The target is a globin from Alphaproteobacteria.

Target sequence: MSDEKTITLYEAIGGDATVKALVHRFYQLMDTLPEAAHCRAIHPADLTESEEKFYDYITGYLGGPPVYMQKRGHPMLRRRHFVAEIGPQERDEWLLCFRRAMDETIAHEKLREIIGTPIEKLAHHMQNKE

Starting nanobody, numbered sequentially along the chain rather than by an antibody scheme: QVQLVESGGGMVQPGGSLRLSCAASGFTVRDNDMSWVRRAPGKGPEWVSDISPYNGSTWYADSVKGRFTISRDNAKNTLYLQMNSLKPEDTALYYCARLIYSPRNITIHWGQGTQVTVSS

Modelled complex:
């Protein structure tokens, strides 16, 4: 006799600790990699608020606690990106940073693929002026 | 009905080997994402190894790479984990799991587990 259990992707990757590490590493890479300089330039000089907003958003994306909605109401990340113009270069650099951050913080390759595919589609959708 | 029965655990000295087996029924092992998951005393679950449907691509946690080998026998509908060079930190209850991935969730079917104890 077997058991059945459904867990969120948030739980599967290690919950809050992993999400914090992922988001923090993402912005570290953006701040330091020469290959991400164009993406870095369109972000505020102080990345603290960007990091907090993305942490809250990605927690909900992975099926974790709905922290973004509880703190901030409607998800502002998507609307800001539709208003701001993001060129293909900035998008590619953004995705580079995200992929590397996932590689460093999420050990399981299949989970990285499942998480990453919709995020890549979302990033391309936010490029609606290109 | 889905059923997974793990076996092959036991006590072994450090450096020893064990082979775990998982007899599956109610689904075809070859057609599913299959995994070995372990739970050490006082710790949460840790993903040990996966094998993908059809092409059989494998994945291993860094802690077990080079020591453990996942495999399957499609004729017997059975999943295996060959564990070599065992260490005390490999002590855990080992579960065979069928995984169904979705955009936000993983549905896990697993058996009762088989205990592996590596004495120090």
């Amino acid at each position: 006799m077997s058991d059945e259990k459904t867990i969120t992707l948030y739980e599967a990757i290690g919950g809050d600790a992993t999400v914090k590490a992922l988001v923090h590493r993402f912005y570290q890479l953006m701040d330091t990699l020469p290959e991400a300089a164009h993406c870095r330039a369109i972000h505020p000089a102080d990345l603290t608020e960007s990091e907090e907003k993305f942490y809250d958003y990605i927690t909900g994306y992975l099926g974790g606690p709905p922290v973004y909605m509880q703190k901030r109401g409607h998800p502002m990340l998507r609307r800001r990106h539709f208003v701001a113009e993001i060129g293909p270069q900035e998008r590619d650099e953004w995705l580079l940073c995200f992929r590397r951050a996932m590689d460093e913080t999420i050990a399981h390759e299949k989970l990285r693929e499942i998480i990453g595919t919709p995020i890549e589609k979302l990033a391309h959708h936010m490029q609606n002026k290109e | 009905q889905v059923q997974l029965v793990e076996s092959g655990g036991g006590m072994v000295q450090p450096g020893g080997s064990l082979r775990l087996s998982c007899a599956a029924s109610g689904f075809t092992v070859r057609d599913n994402d299959m995994s070995w998951v372990r739970r050490a005393p006082g710790k949460g679950p840790e993903w040990v190894s996966d094998i993908s449907p059809y092409n059989g691509s494998t994945w291993y946690a860094d802690s077990v790479k080079g020591r453990f080998t996942i495999s399957r026998d499609n004729a017997k509908n059975t999943l295996y984990l060959q564990m070599n060079s065992l260490k005390p930190e490999d002590t855990a209850l080992y579960y065979c799991a069928r995984l169904i991935y979705s955009p936000r969730n993983i549905t896990i079917h697993w058996g009762q587990g088989t205990q592996v104890t590596v004495s120090s």

All structures and binding changes described here are computational predictions, and none has been checked by experiment.

We begin with I108Y. The binder's Ile108 makes a backbone hydrogen bond with target Lys5 and rests against Ile7. The swap is predicted to diminish binding, so the starting design remains the incumbent, our best so far. The mutant cannot be placed reliably on the target; perhaps tyrosine is too bulky beside the paired backbones.

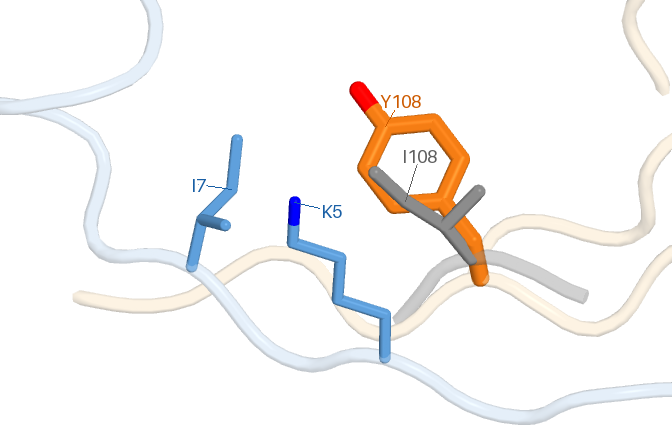
I108Y near target Lys5 and Ile7, with the old side chain gray, the new one orange and target residues blue. Only one of the repeated predictions is pictured each time, with dashes for its possible hydrogen bonds; the description keeps to bonds found in a majority of the models.

T107D replaces a threonine that touches target Glu4 and hydrogen-bonds to Thr6. The predicted effect is negative. No dependable binding geometry emerges, but repulsion between aspartate and Glu4 is a plausible cause.

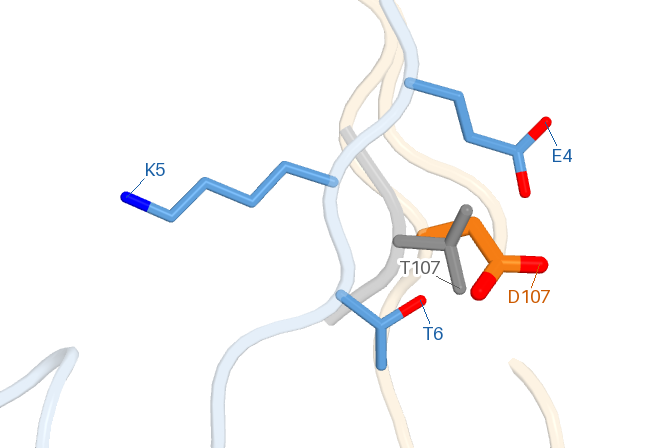
T107D overlaid on the starting pose, with target Glu4, Lys5 and Thr6.

R104N/N105L/T107D combines that swap with changes to Arg104, whose backbone pairs with target Leu9, and Asn105, which contacts target Thr6. This mutant is also predicted to diminish binding. Its placement is uncertain, and since T107D is unfavorable alone, we learn little about the other two swaps.

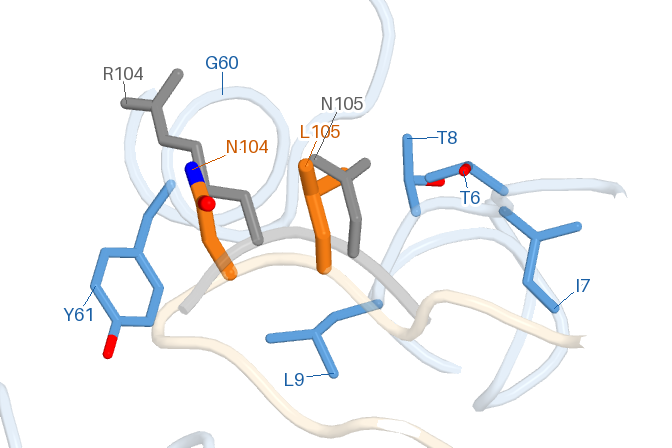
R104N and N105L beside target Thr6 to Leu9, Gly60 and Tyr61.

In S102F/R104Y/I108H, the original serine only grazes target Leu9 and Ile114, while the arginine and isoleucine pair with the backbones of target Leu9 and Lys5. Predicted binding diminishes. Without a trustworthy model of the complex, we cannot assign the loss to any one of the new rings.

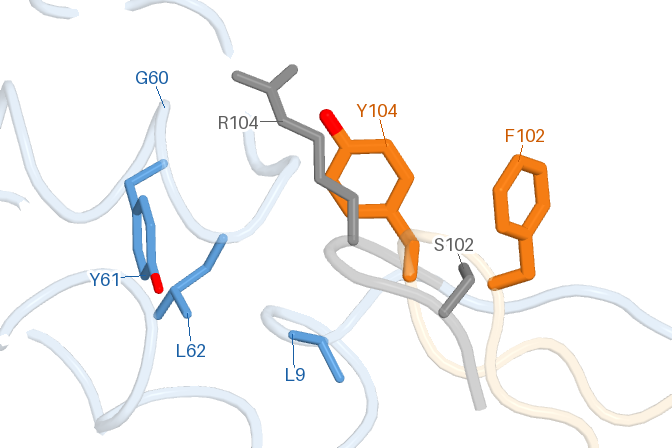
R104Y and S102F overlaid on the starting pose, with target Leu9, Gly60, Tyr61 and Leu62.

Now consider S57K/P103G/N105L. Ser57, in the binder's CDR2 loop, has no lasting contact; in CDR3, Pro103 brushes target Leu9 and Asn105 lies against target Thr6. The predicted effect is strongly positive, and this mutant becomes the incumbent. Lys57 forms a salt bridge with target Glu113, Leu105 reaches both Thr6 and Thr8, and Gly103 still only brushes Leu9. The binder's Asp50 and Trp59 also gain contact with target Lys110, and Trp59 trades target His108 for Glu109. Charge pairing, broader nonpolar contact and a more flexible loop may each contribute, but their shares cannot be separated.

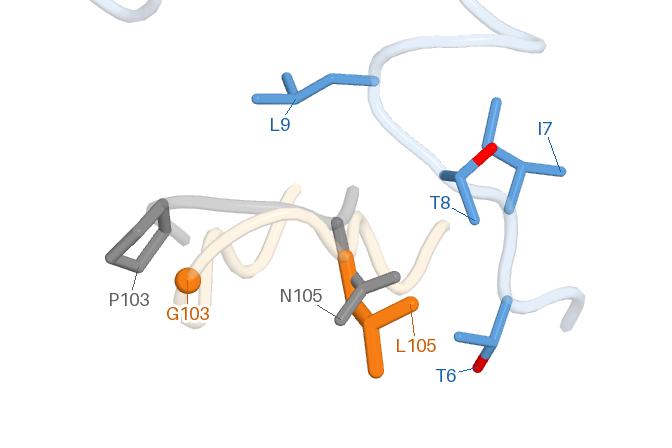
N105L and P103G alongside target Thr6, Ile7, Thr8 and Leu9.

R104N is next tested alone. In the incumbent, Arg104 pairs with target Leu9, hydrogen-bonds to the Gly60 backbone and lies across Tyr61, Leu62 and Gly63. The swap is predicted to boost binding and is carried forward. Asn104 keeps the backbone pairing, nestles against Leu9, Leu62 and Gly63, and hydrogen-bonds to the Tyr61 backbone. A short, neutral amide probably fits this corner better than a long, charged chain.

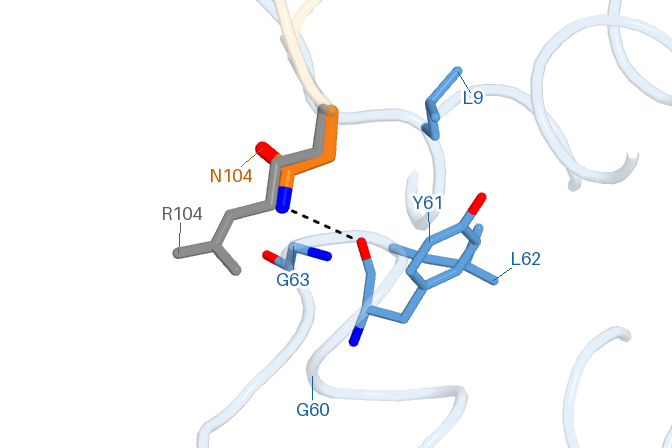
R104N among target Leu9 and Gly60 to Gly63.

T107D returns on this new background, where Thr107 still contacts target Glu4 and bonds to Thr6. Again the predicted effect is negative, and the swap is dropped. Asp107 retains a hydrogen bond to Thr6 but loses contact with Glu4, consistent with two carboxylates avoiding each other.

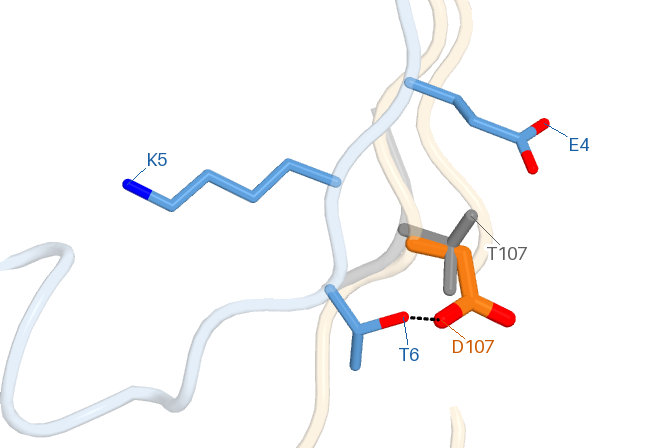
T107D next to target Glu4, Lys5 and Thr6.

Y101Q alters a CDR3 tyrosine that leans on Lys110 and Ile114 of a target helix. Binding is predicted to diminish sharply, so tyrosine stays. The mutant finds no convincing position on the target. Glutamine presumably lacks the broad surface needed to cover the isoleucine and the lysine's hydrocarbon stem.

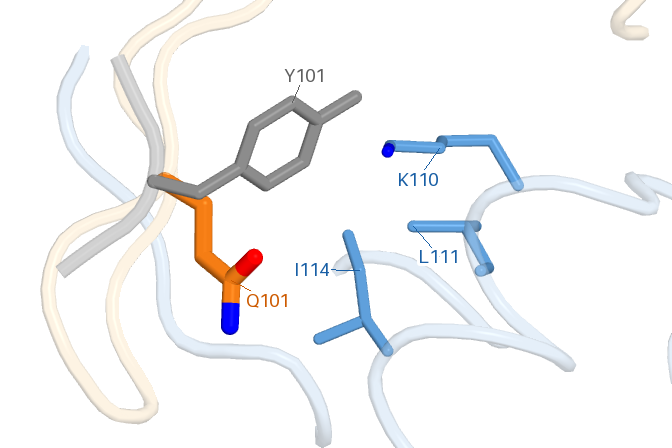
Y101Q facing target Lys110, Leu111 and Ile114.

D50L/Y101W/T107Q changes that same tyrosine, the threonine beside target Glu4 and Thr6, and CDR2's Asp50, which hydrogen-bonds to target His108 and touches Lys110. The predicted effect is strongly negative, and the incumbent stands. Trp101 adds contacts with target Leu9 and Leu111, but Gln107 merely skims the target strand. Leu50 touches His108 without bonding to it, and the binder's Trp47 loses its own hydrogen bond to that histidine. Extra nonpolar contact apparently fails to repay the lost polar bonds.

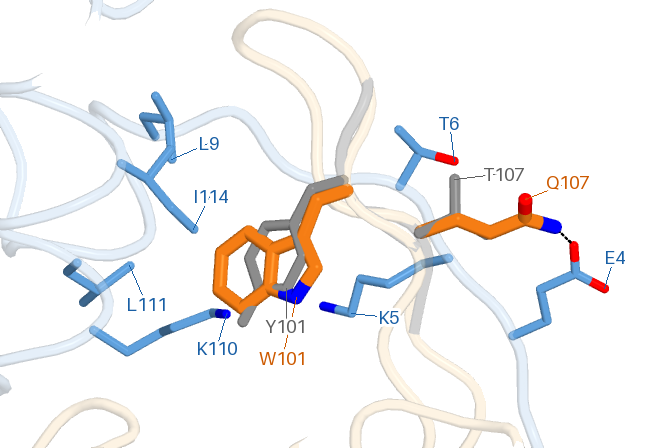
Y101W and T107Q with target Glu4 to Thr6, Leu9, Lys110, Leu111 and Ile114.

I108L exchanges isomers at the position that pairs with target Lys5 and touches Ile7. It is predicted to diminish binding and is set aside. Leucine makes the same contacts, so these do not explain the result. One possibility is that β-branched isoleucine better supports an extended strand.

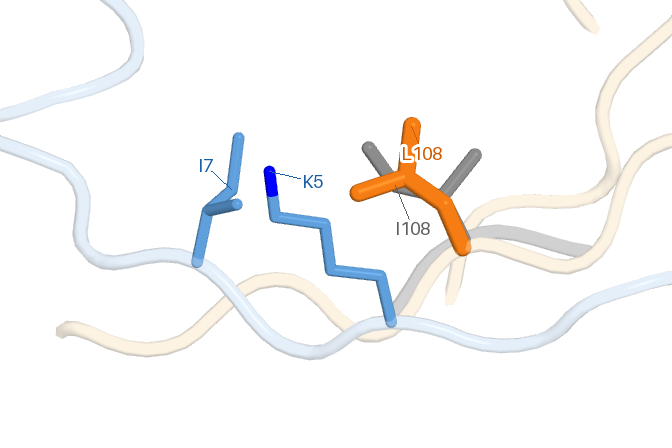
I108L beside target Lys5 and Ile7.

N104E/L105I replaces the asparagine bonded to the backbone of target Tyr61 and the leucine spanning target Thr6 and Thr8. Predicted binding diminishes greatly, and neither swap is kept. Glu104 preserves backbone pairing but loses the Tyr61 bond, Ile105 no longer reaches Thr8, and the binder's Thr107 loses its hydrogen bond to Thr6. Either swap could be responsible.

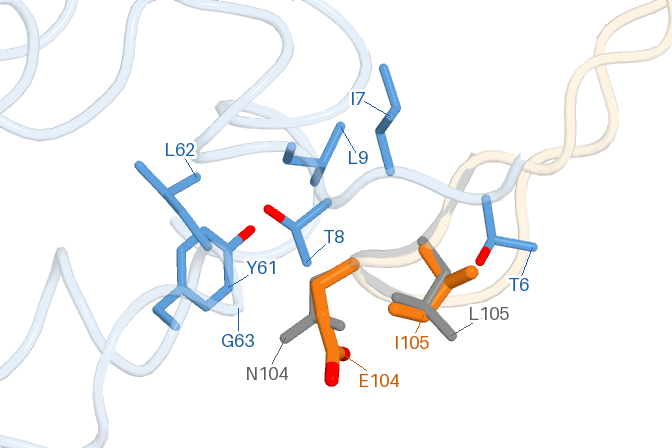
N104E and L105I with target Thr6 to Leu9 and Tyr61 to Gly63.

W59P removes a CDR2 tryptophan that covers target Glu109, Lys110 and Glu113 and hydrogen-bonds to Glu113. The predicted effect is roughly neutral, leaving the incumbent in place. Pro59 touches only Glu109, while the binder's Asp50 shifts its packing from target Lys110 to His108. The tryptophan may contribute less than its extensive contacts suggest.

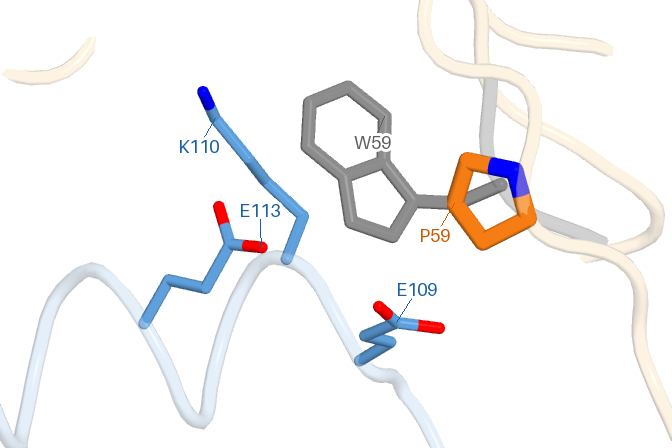
W59P opposite target Glu109, Lys110 and Glu113.

Y101I/I106W/I108Q changes the tyrosine on the target helix and both isoleucines along the target strand. Ile106 pairs with target Ile7 and touches Leu9, while Ile108 pairs with target Lys5 and touches Ile7. The mutant is predicted to diminish binding severely and is discarded. No reliable complex is obtained, though other swaps at 101 and 108 are already unfavorable alone.

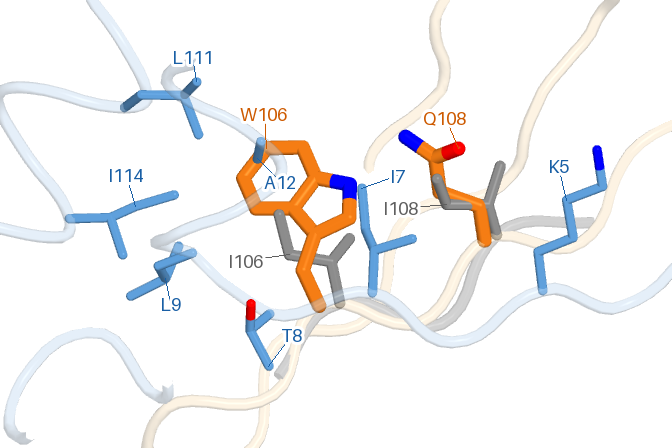
I106W and I108Q near target Lys5, Ile7, Leu9, Ala12, Leu111 and Ile114.

D50Y/N104F puts aromatic rings in place of the side chains that hydrogen-bond to target His108 and Tyr61. With a strongly negative predicted effect, it leaves the incumbent unchanged. Its arrangement on the target is unresolved, so the loss of those bonds is only a likely explanation.

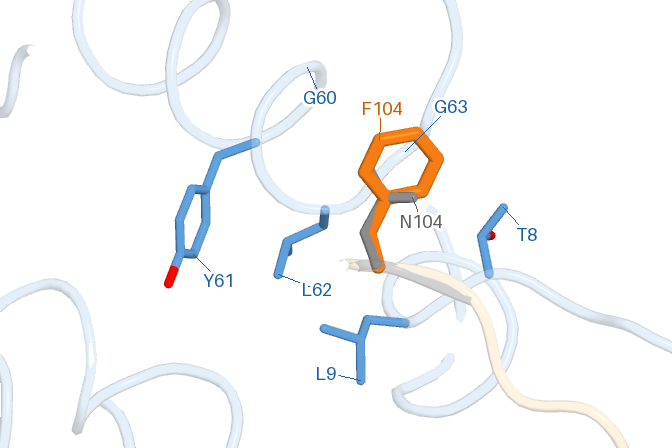
N104F by target Thr8, Leu9 and Gly60 to Gly63.

N104D/I106L revisits the asparagine bonded to target Tyr61, together with the isoleucine resting on target Leu9. Binding is predicted to diminish steeply, so both originals remain. Backbone pairing survives, but Asp104 loses the Tyr61 bond and packs only against Gly63, while Leu106 moves from Leu9 to Ile7. Unlike asparagine, a charged aspartate side chain cannot donate a hydrogen bond. That may matter here, although neither swap is isolated.

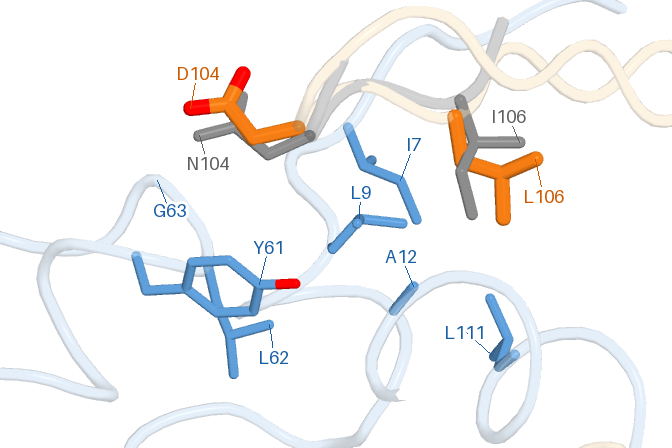
N104D and I106L with target Ile7, Leu9, Ala12, Tyr61 to Gly63 and Leu111.

D50Y alone changes the aspartate that bonds to target His108 and touches Lys110. The predicted effect is large and negative, and aspartate is retained. Tyr50 touches both residues, but neither it nor the binder's Trp47 hydrogen-bonds to His108, and Lys57 switches its salt bridge from target Glu113 to Glu109. The Leu50 mutant loses the same His108 bonds, which suggests that this histidine needs polar partners.

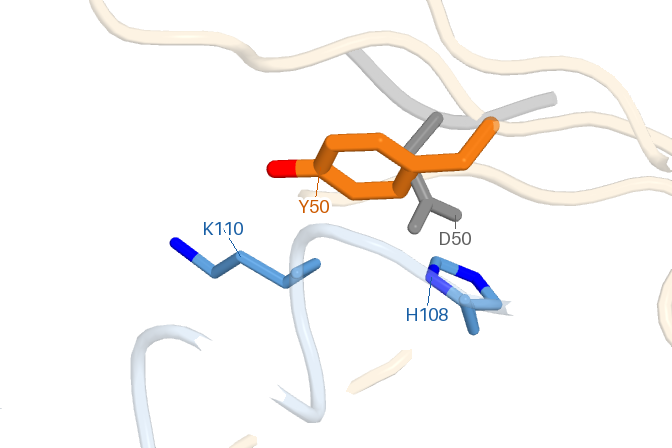
D50Y beside target His108 and Lys110.

T107H brings an imidazole to the position contacting target Glu4 and Thr6. Predicted binding is essentially unchanged, and the incumbent keeps threonine. His107 gives up Glu4 but both touches and hydrogen-bonds to Thr6. Since aspartate also keeps that bond yet fares worse, its charge is the likelier problem.

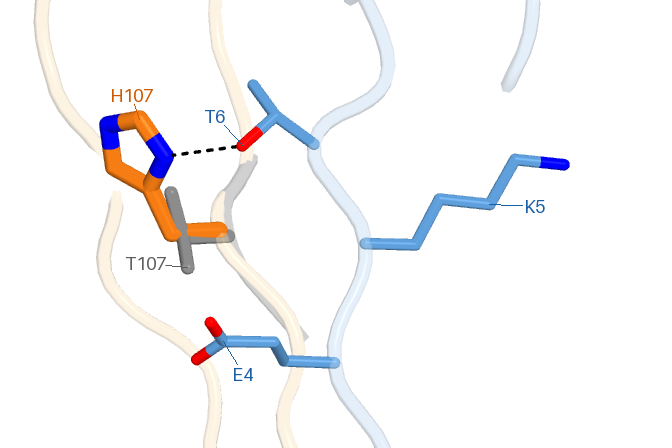
T107H alongside target Glu4, Lys5 and Thr6.

N55R/S102R alters a CDR2 and a CDR3 residue, neither in persistent contact with the target. The pair is predicted to boost binding and becomes the incumbent. Neither arginine settles against the target, so contacts offer no explanation. Longer-range attraction to acidic target residues or an effect on loop shape is conceivable.

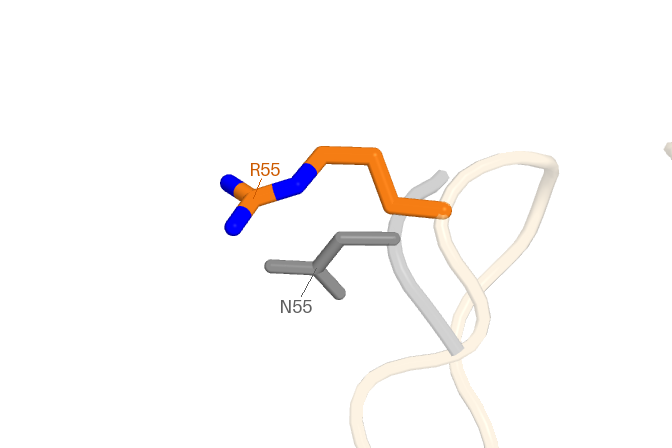
N55R, with no target residue near enough to be drawn.

The best design overall is therefore N55R/S57K/S102R/P103G/R104N/N105L, which has a confidently modelled interface and is predicted to bind far better than the starting nanobody.

Final sequence: QVQLVESGGGMVQPGGSLRLSCAASGFTVRDNDMSWVRRAPGKGPEWVSDISPYRGKTWYADSVKGRFTISRDNAKNTLYLQMNSLKPEDTALYYCARLIYRGNLITIHWGQGTQVTVSS

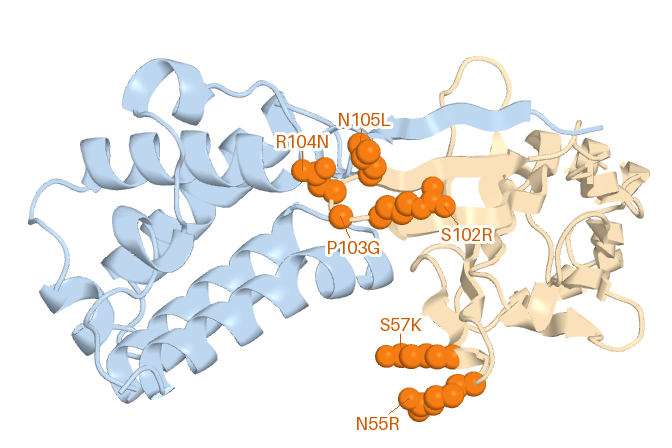
The final complex, with the target pale blue, the binder pale orange and side chains that differ from the start as orange spheres.

What does this target want from a binder? The predictions favor an extended CDR3 running along the target's N-terminal strand, with binder positions 104, 106, 108 and framework Trp110 pairing backbone to backbone with target Leu9, Ile7, Lys5 and Asp3. Along this stretch they prefer a short, neutral amide at 104, isoleucine at 108, and an uncharged hydrogen-bonding residue, threonine or histidine, at 107. Leu105 and Ile106 supply nonpolar contact, although they are tested only in combinations.

At the second patch, the predictions favor the binder's aromatic Tyr101 against target Lys110 and Ile114, and its Asp50 and Trp47 hydrogen-bonded to target His108. Salt bridges join binder Asp33 to target Lys110 and binder Lys57 to target Glu113. Lys57, Gly103 and the arginines at 55 and 102 are supported only as members of groups, while position 59 tolerates losing its ring.

The changes to avoid are a negative charge at 107 and probably at 104, tyrosine or leucine at 108, loss of the ring at 101, and swaps at 50 that sacrifice the hydrogen bonds to target His108 for added bulk.